The target surface covered by this nanobody is almost entirely helical, a patch of leucines, alanines and glycines interspersed with larger side chains, a few of them charged. It belongs to a DUF3572 domain-containing protein from Rhodospirillales. All structures here are computed, as is every verdict on whether a change helps, harms or preserves binding; nothing was measured.

Target sequence: MKAEQAETIGLMALAYLAGREDLLQRFLGETGMSAGDLRAAAGDPAALGGILDFLLGDDSRVLDFAAGAGLRPEDPLRARHSLPGHHPGDRGAL

Starting nanobody: EVQLVESGGGLVQAGGSLRLSCVASGITISLHLMAWYRQPPGNERDWVATIIRGVILYADSVKGRFTVSRDNAKNTLYLQMNSLEPEDTATYYCWDFQREIWGQGTLVTVSS

Modelled complex:
């Protein structure tokens, strides 16, 4: 997947999260990310990758995201692999 | 001075249409994550739609009835509301995520 496509999908994930306060609060709690970090995420491909990791952590959530965004079910994972900071299986890494 | 100013609200019968505007001044919103929220009387503020870099997402309750657009030359965000229902009655707010600012709101009342 090209980087521009992956960033667009990452921006869709940010938009999805920003509209769902319960998911947003869970994301911040799970990642340790501050609200300020999230506000900067639109310009930060690594942060967009982290948002996709959060969605990919729950099959029903990522499928709901993909359906609402008009994406194929595999697109969020493919986008994640094209964004920086990917670390499969370890959400607590430095 | 940075401001968002909503307009276009009013009283409309069920099934009708309204177009809301959010004019930004003191900032350029073309690359910002912008959103529409609404607050029904006596209730919490609910998300309606979000736009960033041409990507648009809608709440399920408004999909197919509401359309967001942005006119970059006028630095203005729009919300076109069609097939309005009494449940759409609310104060509608424009929001800029990057600047953490809200507009003052515009009241929409949908009568049955």
């Amino acid at each position: 997947m090209k980087a521009e496509q992956a960033e667009t999908i990452g921006l869709m994930a940010l938009a999805y999260l920003a509209g769902r306060e319960d998911l947003l609060q869970r994301f911040l709690g799970e990642t340790g990310m501050s609200a300020g970090d999230l506000r900067a995420a639109a310009g930060d491909p690594a942060a967009l990758g982290g948002i996709l990791d959060f969605l990919l952590g729950d099959d029903s959530r990522v499928l709901d995201f993909a359906a609402g965004a008009g994406l194929r079910p595999e697109d969020p994972l493919r986008a994640r692999h094209s964004l920086p900071g990917h670390h499969p299986g370890d959400r607590g890494a430095l | 001075e940075v401001q968002l100013v909503e307009s276009g609200g009013g009283l409309v019968q069920a099934g009708g249409s309204l177009r809301l505007s959010c004019v930004a001044s003191g900032i350029t919103i073309s690359l910002h994550l912008m959103a529409w929220y609404r607050q029904p009387p006596g209730n919490e503020r609910d998300w309606v739609a979000t736009i960033i870099r041409g990507v648009i997402l809608y709440a399920d309750s408004v999909k197919g009835r509401f359309t967001v657009s942005r006119d970059n030359a006028k630095n203005t965000l729009y919300l076109q509301m069609n097939s309005l229902e009494p449940e759409d009655t609310a104060t509608y707010y424009c929001w800029d995520f990057q600047r953490e600012i809200w507009g003052q709101g515009t009241l929409v009342t949908v009568s049955s």

Residues are numbered sequentially along each chain, not by an antibody scheme. Target residues are labelled as such, and all others belong to the binder. Each design is made from, and compared with, the current lead, which at first is the starting nanobody.

Problem. What happens with Val55Leu/Leu57His in CDR2 and Gln98Tyr in CDR3?

Solution. By the model, this design is less likely to bind. In the current lead, Val55 rests on target Met12, Leu57 lies against target Met12, Ala15, Tyr16 and Ala69, and Gln98 only grazes the target. The variant has no reliable placement. A polar histidine may suit that greasy patch poorly, though any of the mutations could be responsible.

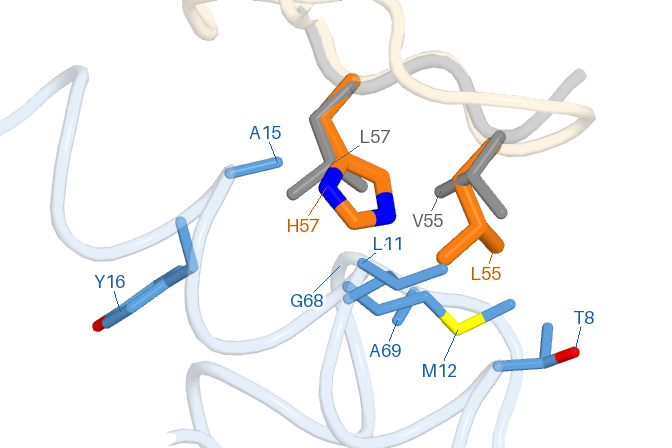
Leu57His/Val55Leu laid onto the earlier pose near target Met12, Ala15 and Tyr16, with old side chains gray, new ones orange and target residues blue. These views use one predicted model apiece and draw its polar contacts as dashes; the discussion ignores those that don't recur across predictions.

Problem. How does Leu33Met/Thr50Ser/Arg53Thr fare?

Solution. The model finds it less likely to bind. Leu33 in CDR1 touches target Leu14, while Thr50 and Arg53 in CDR2 touch target Ala15 and Leu11. Serine lacks threonine's methyl group, and threonine lacks arginine's reach, so packing may suffer, but the new pose is too uncertain to tell.

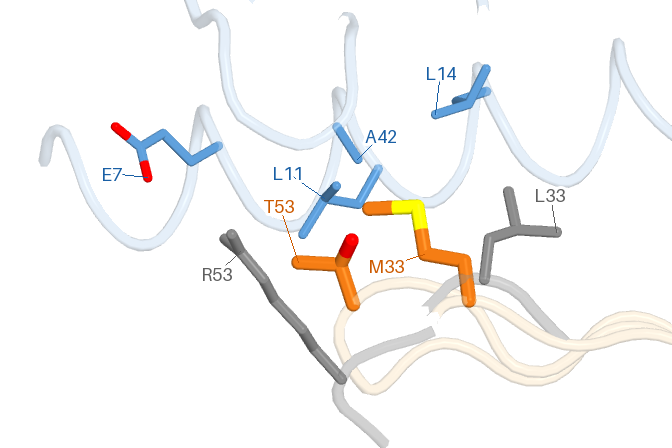
Leu33Met/Arg53Thr laid onto the earlier pose beside target Leu11 and Leu14.

Problem. What is the effect of Arg53Met/Leu57Val/Phe97Arg?

Solution. Binding becomes less likely in the model, which settles on no clear pose. Besides altering the contact with target Leu11, the mutations shorten Leu57 and replace the CDR3 ring that lies on target Leu38 and Arg39. Putting one arginine beside another plausibly adds repulsion.

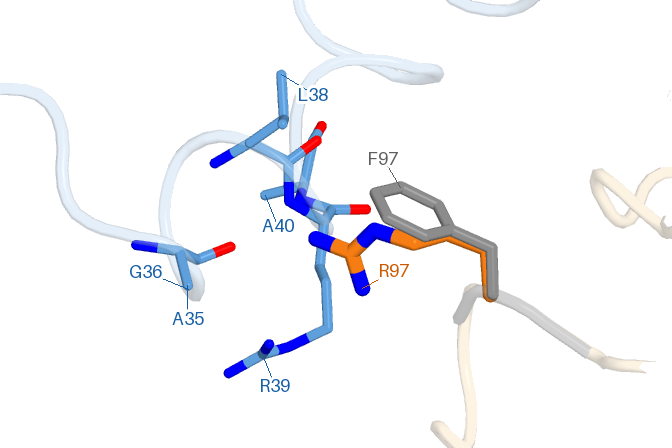
Phe97Arg laid onto the earlier pose near target Leu38 and Arg39.

Problem. What follows from Ile52Phe/Phe97Tyr/Gln98Ile?

Solution. This combination is also less likely to bind, by the model, and cannot be placed with confidence. Ile52 in CDR2 sits against target Leu11 and Ala42, where a ring may be too bulky. The hydroxyl added at 97 and the branched side chain at 98, both near target Arg39, are other possible causes.

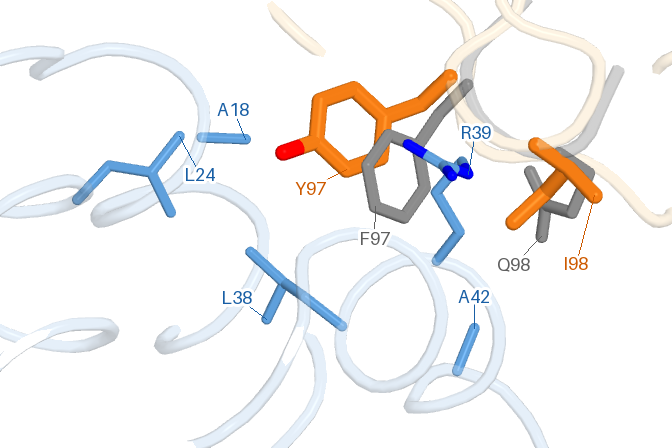
Phe97Tyr/Gln98Ile laid onto the earlier pose by target Leu38, Arg39 and Ala42.

Problem. Does Leu33Val/Val55Tyr/Phe97Leu help or hurt?

Solution. It hurts, leaving the nanobody less likely to bind in the model. The side chains facing target Leu14 and Leu38 shrink, while the one facing target Met12 grows considerably. Without a dependable pose, these effects cannot be separated.

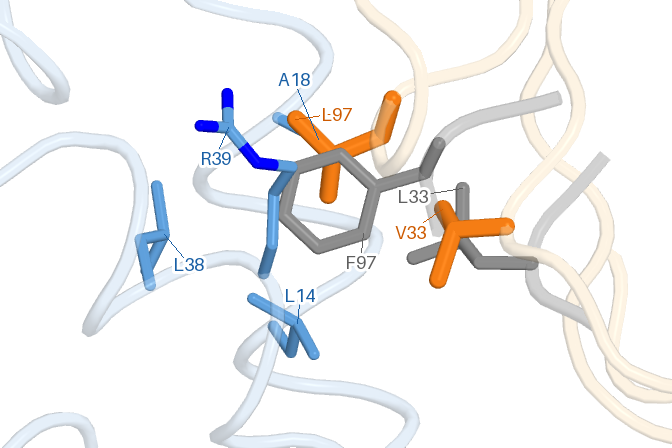
Phe97Leu/Leu33Val near target Leu14, Ala18, Leu38 and Arg39.

Problem. How does the CDR2 pair Ile52Leu/Val55Leu compare?

Solution. The model rates it less likely to bind. The current lead's contacts with target Leu11, Ala42 and Met12 give way to an uncertain pose, although both positions stay hydrophobic. Isoleucine and valine branch next to the backbone and leucine does not, so shape may matter here.

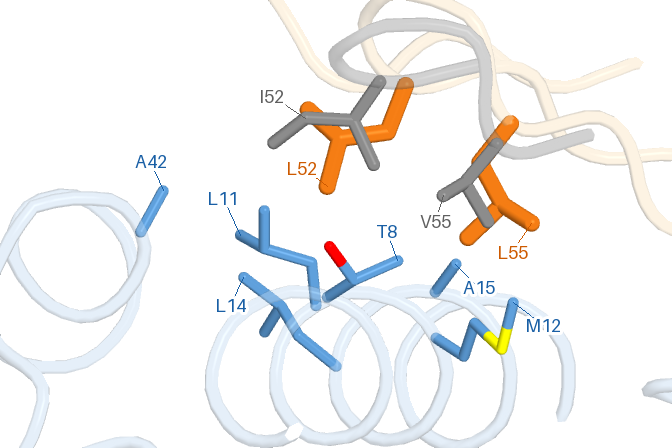
Ile52Leu/Val55Leu beside target Leu11, Met12 and Ala42.

Problem. What does His32Asn in CDR1 do together with Gln98Phe/Arg99Asn in CDR3?

Solution. The design is far more likely to bind, by the model, and becomes the current lead. His32 and Arg99 had no stable contacts, whereas both asparagines hydrogen-bond to target Arg39. Phe98 packs against target Leu38 and Arg39, going well beyond the glutamine's light touch. Phe97 leaves target Arg39 and gains target Leu24, and Glu100 loses its salt bridge to target Arg39.

The target arginine now has a ring to lie against and amide oxygens to bond with, and a nearby positive charge is gone. Together these probably outweigh the lost salt bridge.

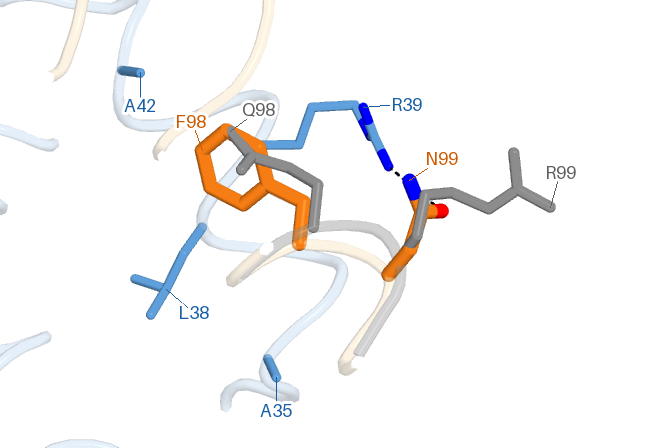
Gln98Phe/Arg99Asn by target Leu38 and Arg39, with the old binder laid onto the new pose.

Problem. What if Phe97Trp accompanies two reversions, Asn32His/Phe98Gln?

Solution. The model considers the result less likely to bind. Trp97 spreads over target Leu14, Ala18, Leu38, Arg39 and Ala42, and the Glu100 salt bridge returns. However, positions 32 and 99 stop hydrogen-bonding to target Arg39, and Gln98 misses target Leu38. Framework Tyr37 and Lys63 also lose their bonds to the backbone of target Ala18 and Gly68. Broader packing at one position apparently does not repay losses across the interface.

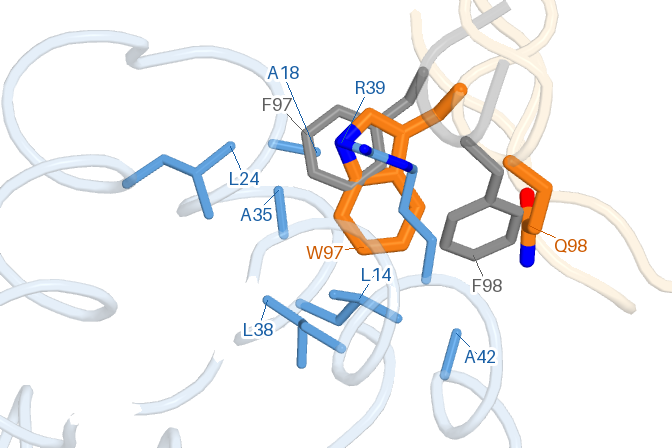
Phe97Trp/Phe98Gln among target Leu14, Ala18, Leu38 and Arg39.

Problem. Where does Leu33Pro/Arg53Tyr leave the nanobody?

Solution. It is much less likely to bind, according to the model, and has no trustworthy pose. In the current lead, Leu33 covers target Leu14 and Ala18, and Arg53 touches target Leu11 and hydrogen-bonds to the backbone of target Ala42. Proline removes a backbone NH and may distort CDR1, while tyrosine may fit poorly in the arginine's place.

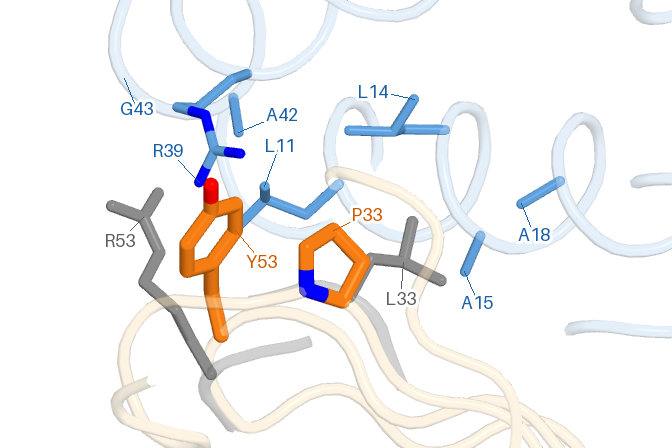
Arg53Tyr/Leu33Pro laid onto the earlier pose near target Leu11, Leu14 and Ala42.

Problem. What comes of Leu33Met/Gly54Asp?

Solution. By the model, this pair is more likely to bind, and it takes over as the current lead. Met33 covers target Leu14 and Ala18 just as leucine did, and position 54 in CDR2 has no lasting target contact before or after. The contacts do not explain the gain.

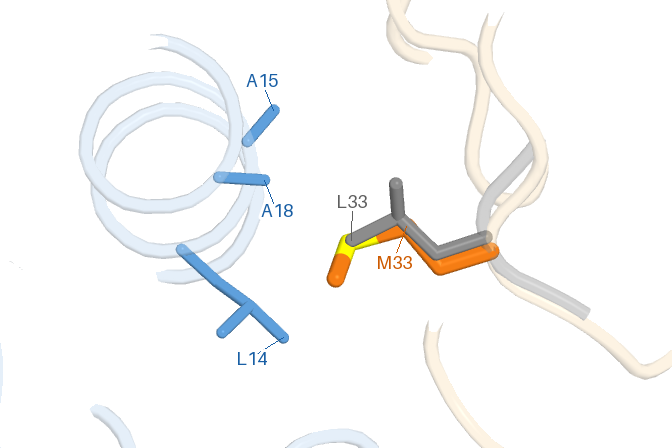
Leu33Met against target Leu14, Ala15 and Ala18.

Problem. What is the result of Met33Leu/Asp54Gly/Asn99Ser?

Solution. Modelled binding becomes far less likely. Position 33 keeps its partners, but Ser99 loses the asparagine's slight contact with target Arg39, and Asn32 no longer hydrogen-bonds to that residue. The other two mutations undo the previous gain, so the serine cannot take all the blame, although Asn99 may help organize this site.

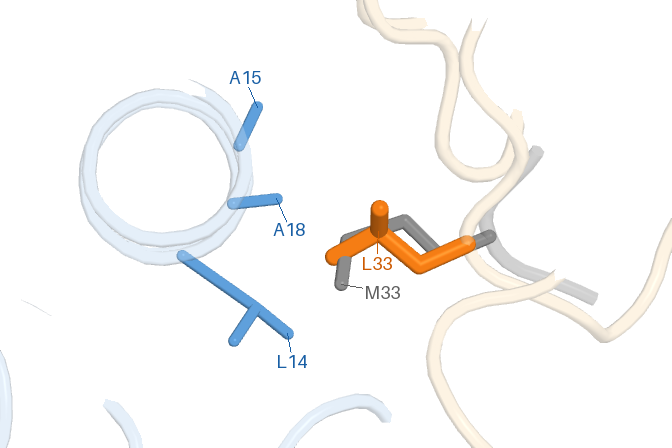
Met33Leu beside target Leu14, Ala15 and Ala18.

Problem. How does the nanobody respond to Leu57Gly/Phe98Leu/Glu100Lys?

Solution. It becomes much less likely to bind in the model, with no convincing pose. Glycine removes the side chain covering target Ala15, Tyr16 and Ala69, and leucine replaces the ring on target Leu38 and Arg39. Lysine reverses the charge of Glu100, which rests on target Ala35, and may repel target Arg39. Each could be costly.

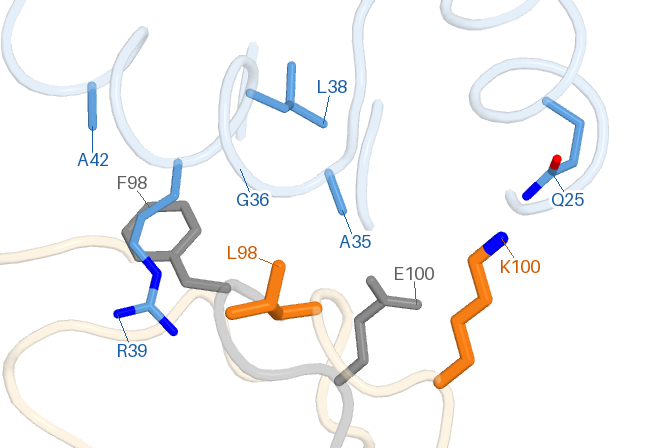
Phe98Leu/Glu100Lys near target Ala35, Leu38 and Arg39.

Problem. What do the CDR2 mutations Thr50Val/Ile52Met bring?

Solution. The model makes this design far less likely to bind and cannot place it reliably. Thr50 meets target Ala15, and Ile52 meets target Leu11. Valine keeps threonine's shape without its hydroxyl, while methionine trades isoleucine's compact branch for a flexible chain. Nonpolar character alone seems insufficient for this pair of positions.

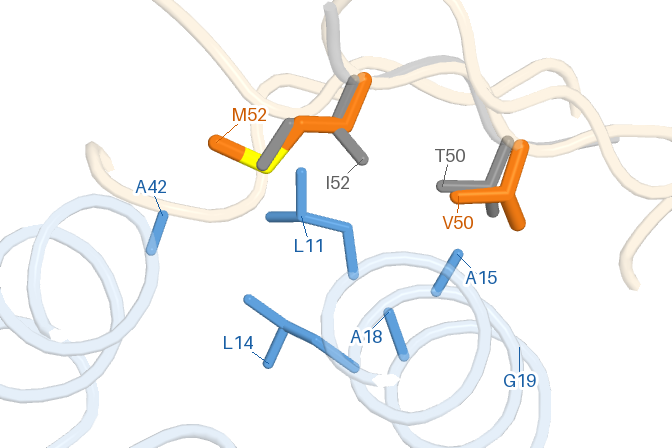
Ile52Met/Thr50Val by target Leu11 and Ala15.

Problem. What is the outcome of Phe98Trp/Asn99Glu?

Solution. The design is about as likely to bind as before, by the model, and the current lead stays. Trp98 keeps target Leu38 and Arg39 and adds target Ala42. Glu99 forms a salt bridge with target Arg39, but Asn32 loses its hydrogen bond there. The arginine seems to exchange one partner for another with no net benefit.

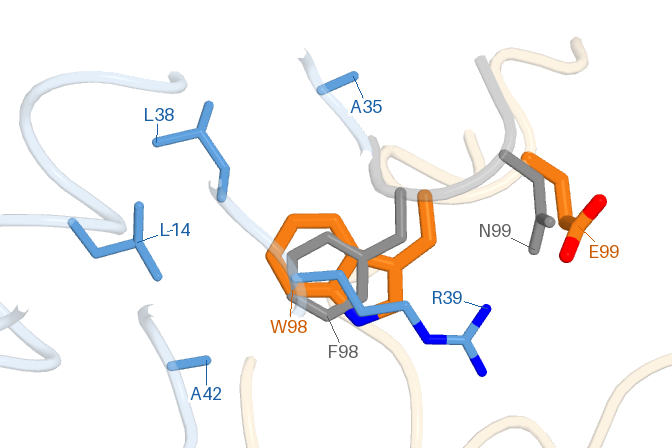
Phe98Trp/Asn99Glu near target Leu38, Arg39 and Ala42.

Problem. How does Phe98Leu/Asn99Asp/Glu100Tyr perform?

Solution. Binding is far less likely, by the model. Leu98 still touches target Leu38 and Arg39, and Ile52 gains target Leu14, but Asp99 finds no stable partner. Tyr100 merely brushes target Gln25, where Glu100 packed on target Ala35. Leucine may cover the arginine less well than a flat ring does, and the short aspartate does not reproduce the salt bridge seen with Glu99.

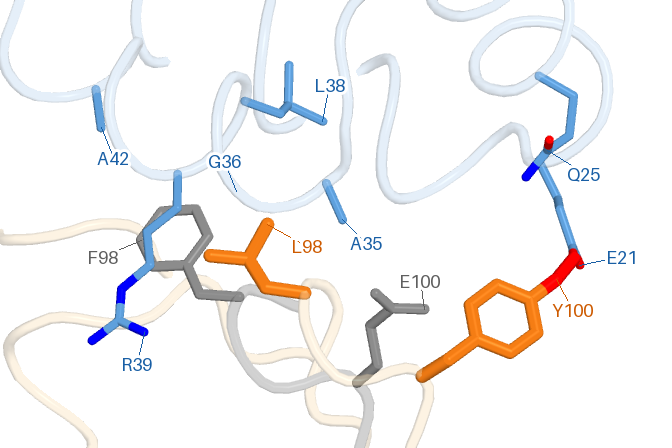
Phe98Leu/Glu100Tyr near target Gln25, Ala35, Leu38 and Arg39.

Problem. What happens with Met33Leu/Arg53Gly/Phe97Leu?

Solution. The model judges it more likely to bind, making it the current lead. Leu33 retains target Leu14 and Ala18, while Gly53 gives up the arginine's contacts with target Leu11 and Ala42. Leu97 packs on target Leu24 and Leu38, where Phe97 had been resting on target Ala18. Trp95 now covers that alanine, and framework Arg45 gains a salt bridge to target Glu21.

The smaller residue at 97 may let the surfaces settle together, though its contribution is not isolated. Phe97Leu also appeared in an earlier, less favorable design, so its companions seem to matter.

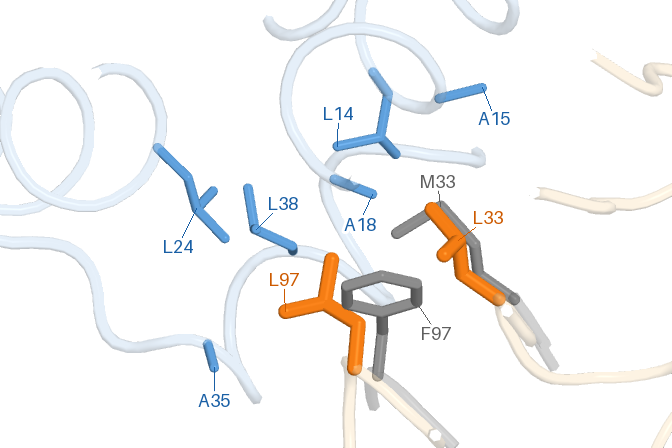
Met33Leu/Phe97Leu against target Leu14, Ala18, Leu24 and Leu38.

Problem. What is the effect of Leu33Ile/Leu57Ile/Phe98Tyr?

Solution. These mutations leave the design much less likely to bind in the model, and its pose is unresolved. The isoleucines shift a branch toward the backbone, which may spoil the fit to target Leu14 and Ala18 at position 33, or to target Ala15, Tyr16 and Ala69 at 57. Tyrosine also adds a hydroxyl to the ring on target Leu38 and Arg39.

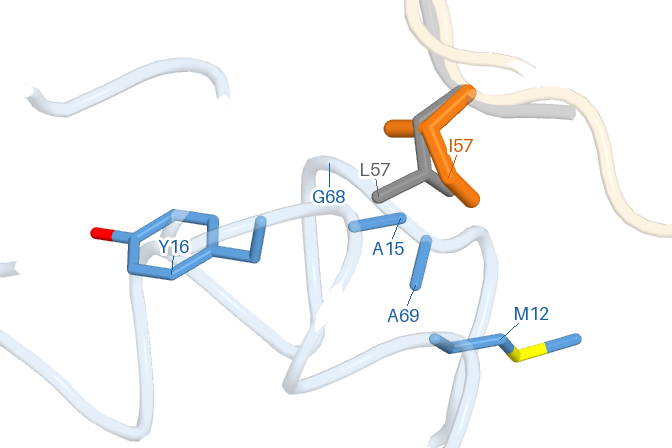
Leu57Ile laid onto the earlier pose beside target Ala15, Tyr16 and Ala69.

Problem. How does Leu33Phe/Thr50Phe/Leu57Tyr turn out?

Solution. By the model, it is far less likely to bind, and no firm pose emerges. Three rings replace smaller side chains along the target helix carrying Leu14, Ala15, Tyr16 and Ala18. Alanines let a partner approach closely, so the extra bulk probably holds the surfaces apart.

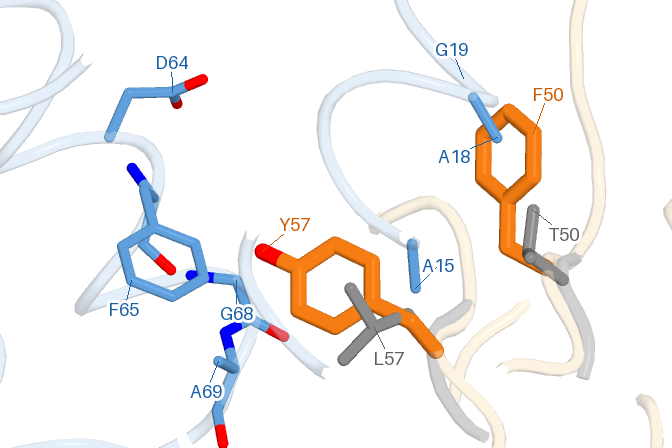
Leu57Tyr/Thr50Phe laid onto the earlier pose near target Ala15, Ala18 and Ala69.

Problem. What does Leu57Arg/Leu97Val/Phe98Tyr do?

Solution. The model finds it much less likely to bind and offers no credible placement. Arginine brings charge to the patch around target Ala15, Tyr16 and Ala69, and valine may fall short of target Leu24 and Leu38. Tyr98 again accompanies a large loss, but it is never tested alone.

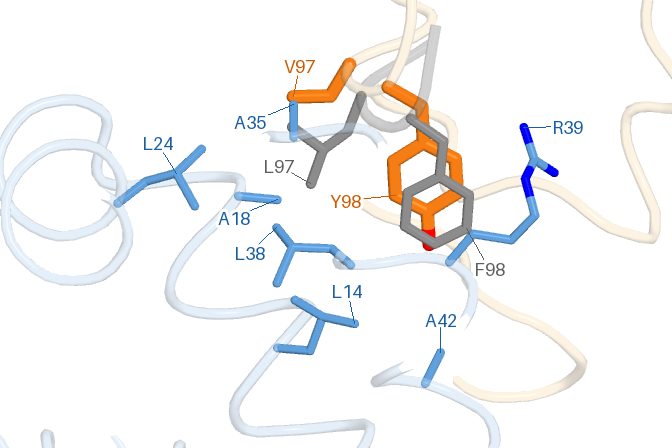
Phe98Tyr/Leu97Val laid onto the earlier pose near target Leu24, Leu38 and Arg39.

The best design overall carries His32Asn/Arg53Gly/Gly54Asp/Phe97Leu/Gln98Phe/Arg99Asn. By the model, it is far more likely to bind than the starting nanobody, and its interface is predicted with confidence.

Final nanobody: EVQLVESGGGLVQAGGSLRLSCVASGITISLNLMAWYRQPPGNERDWVATIIGDVILYADSVKGRFTVSRDNAKNTLYLQMNSLEPEDTATYYCWDLFNEIWGQGTLVTVSS

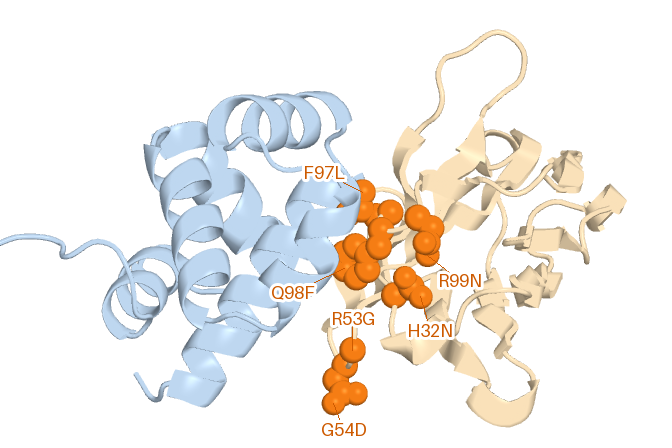
The whole final complex, with the target pale blue, the binder pale orange and side chains that differ from the start as orange spheres.

The predictions favor a close, mostly nonpolar fit along the target helix running from Leu11 to Gly19. Leucine or methionine at 33 covers target Leu14 and Ala18, Thr50 meets target Ala15, Val55 meets target Leu11 and Met12, and Leu57 spans target Ala15, Tyr16 and Ala69. Trp47 and Trp95 lie over target Gly19 and Ala18. Around them, Tyr37 and Lys63 hydrogen-bond to the target backbone, and Arg45 pairs with target Glu21.

Around target Leu38 and Arg39, the model prefers leucine at 97 and phenylalanine at 98, with tryptophan at 98 tolerated alongside Glu99. Target Arg39 takes hydrogen bonds from Asn32 and the backbone of Leu31, while Glu100 rests on target Ala35. Asn99 and Asp54 belong to the favored combination without being major contacts, and position 53 can do without a side chain.

The predictions discourage added bulk against the target's alanines, positive charge near target Arg39, and replacement of Thr50, Ile52, Val55 or Leu57, even by similar residues. Since every design changes several positions at once, these preferences are better supported as combinations than as rules for single residues.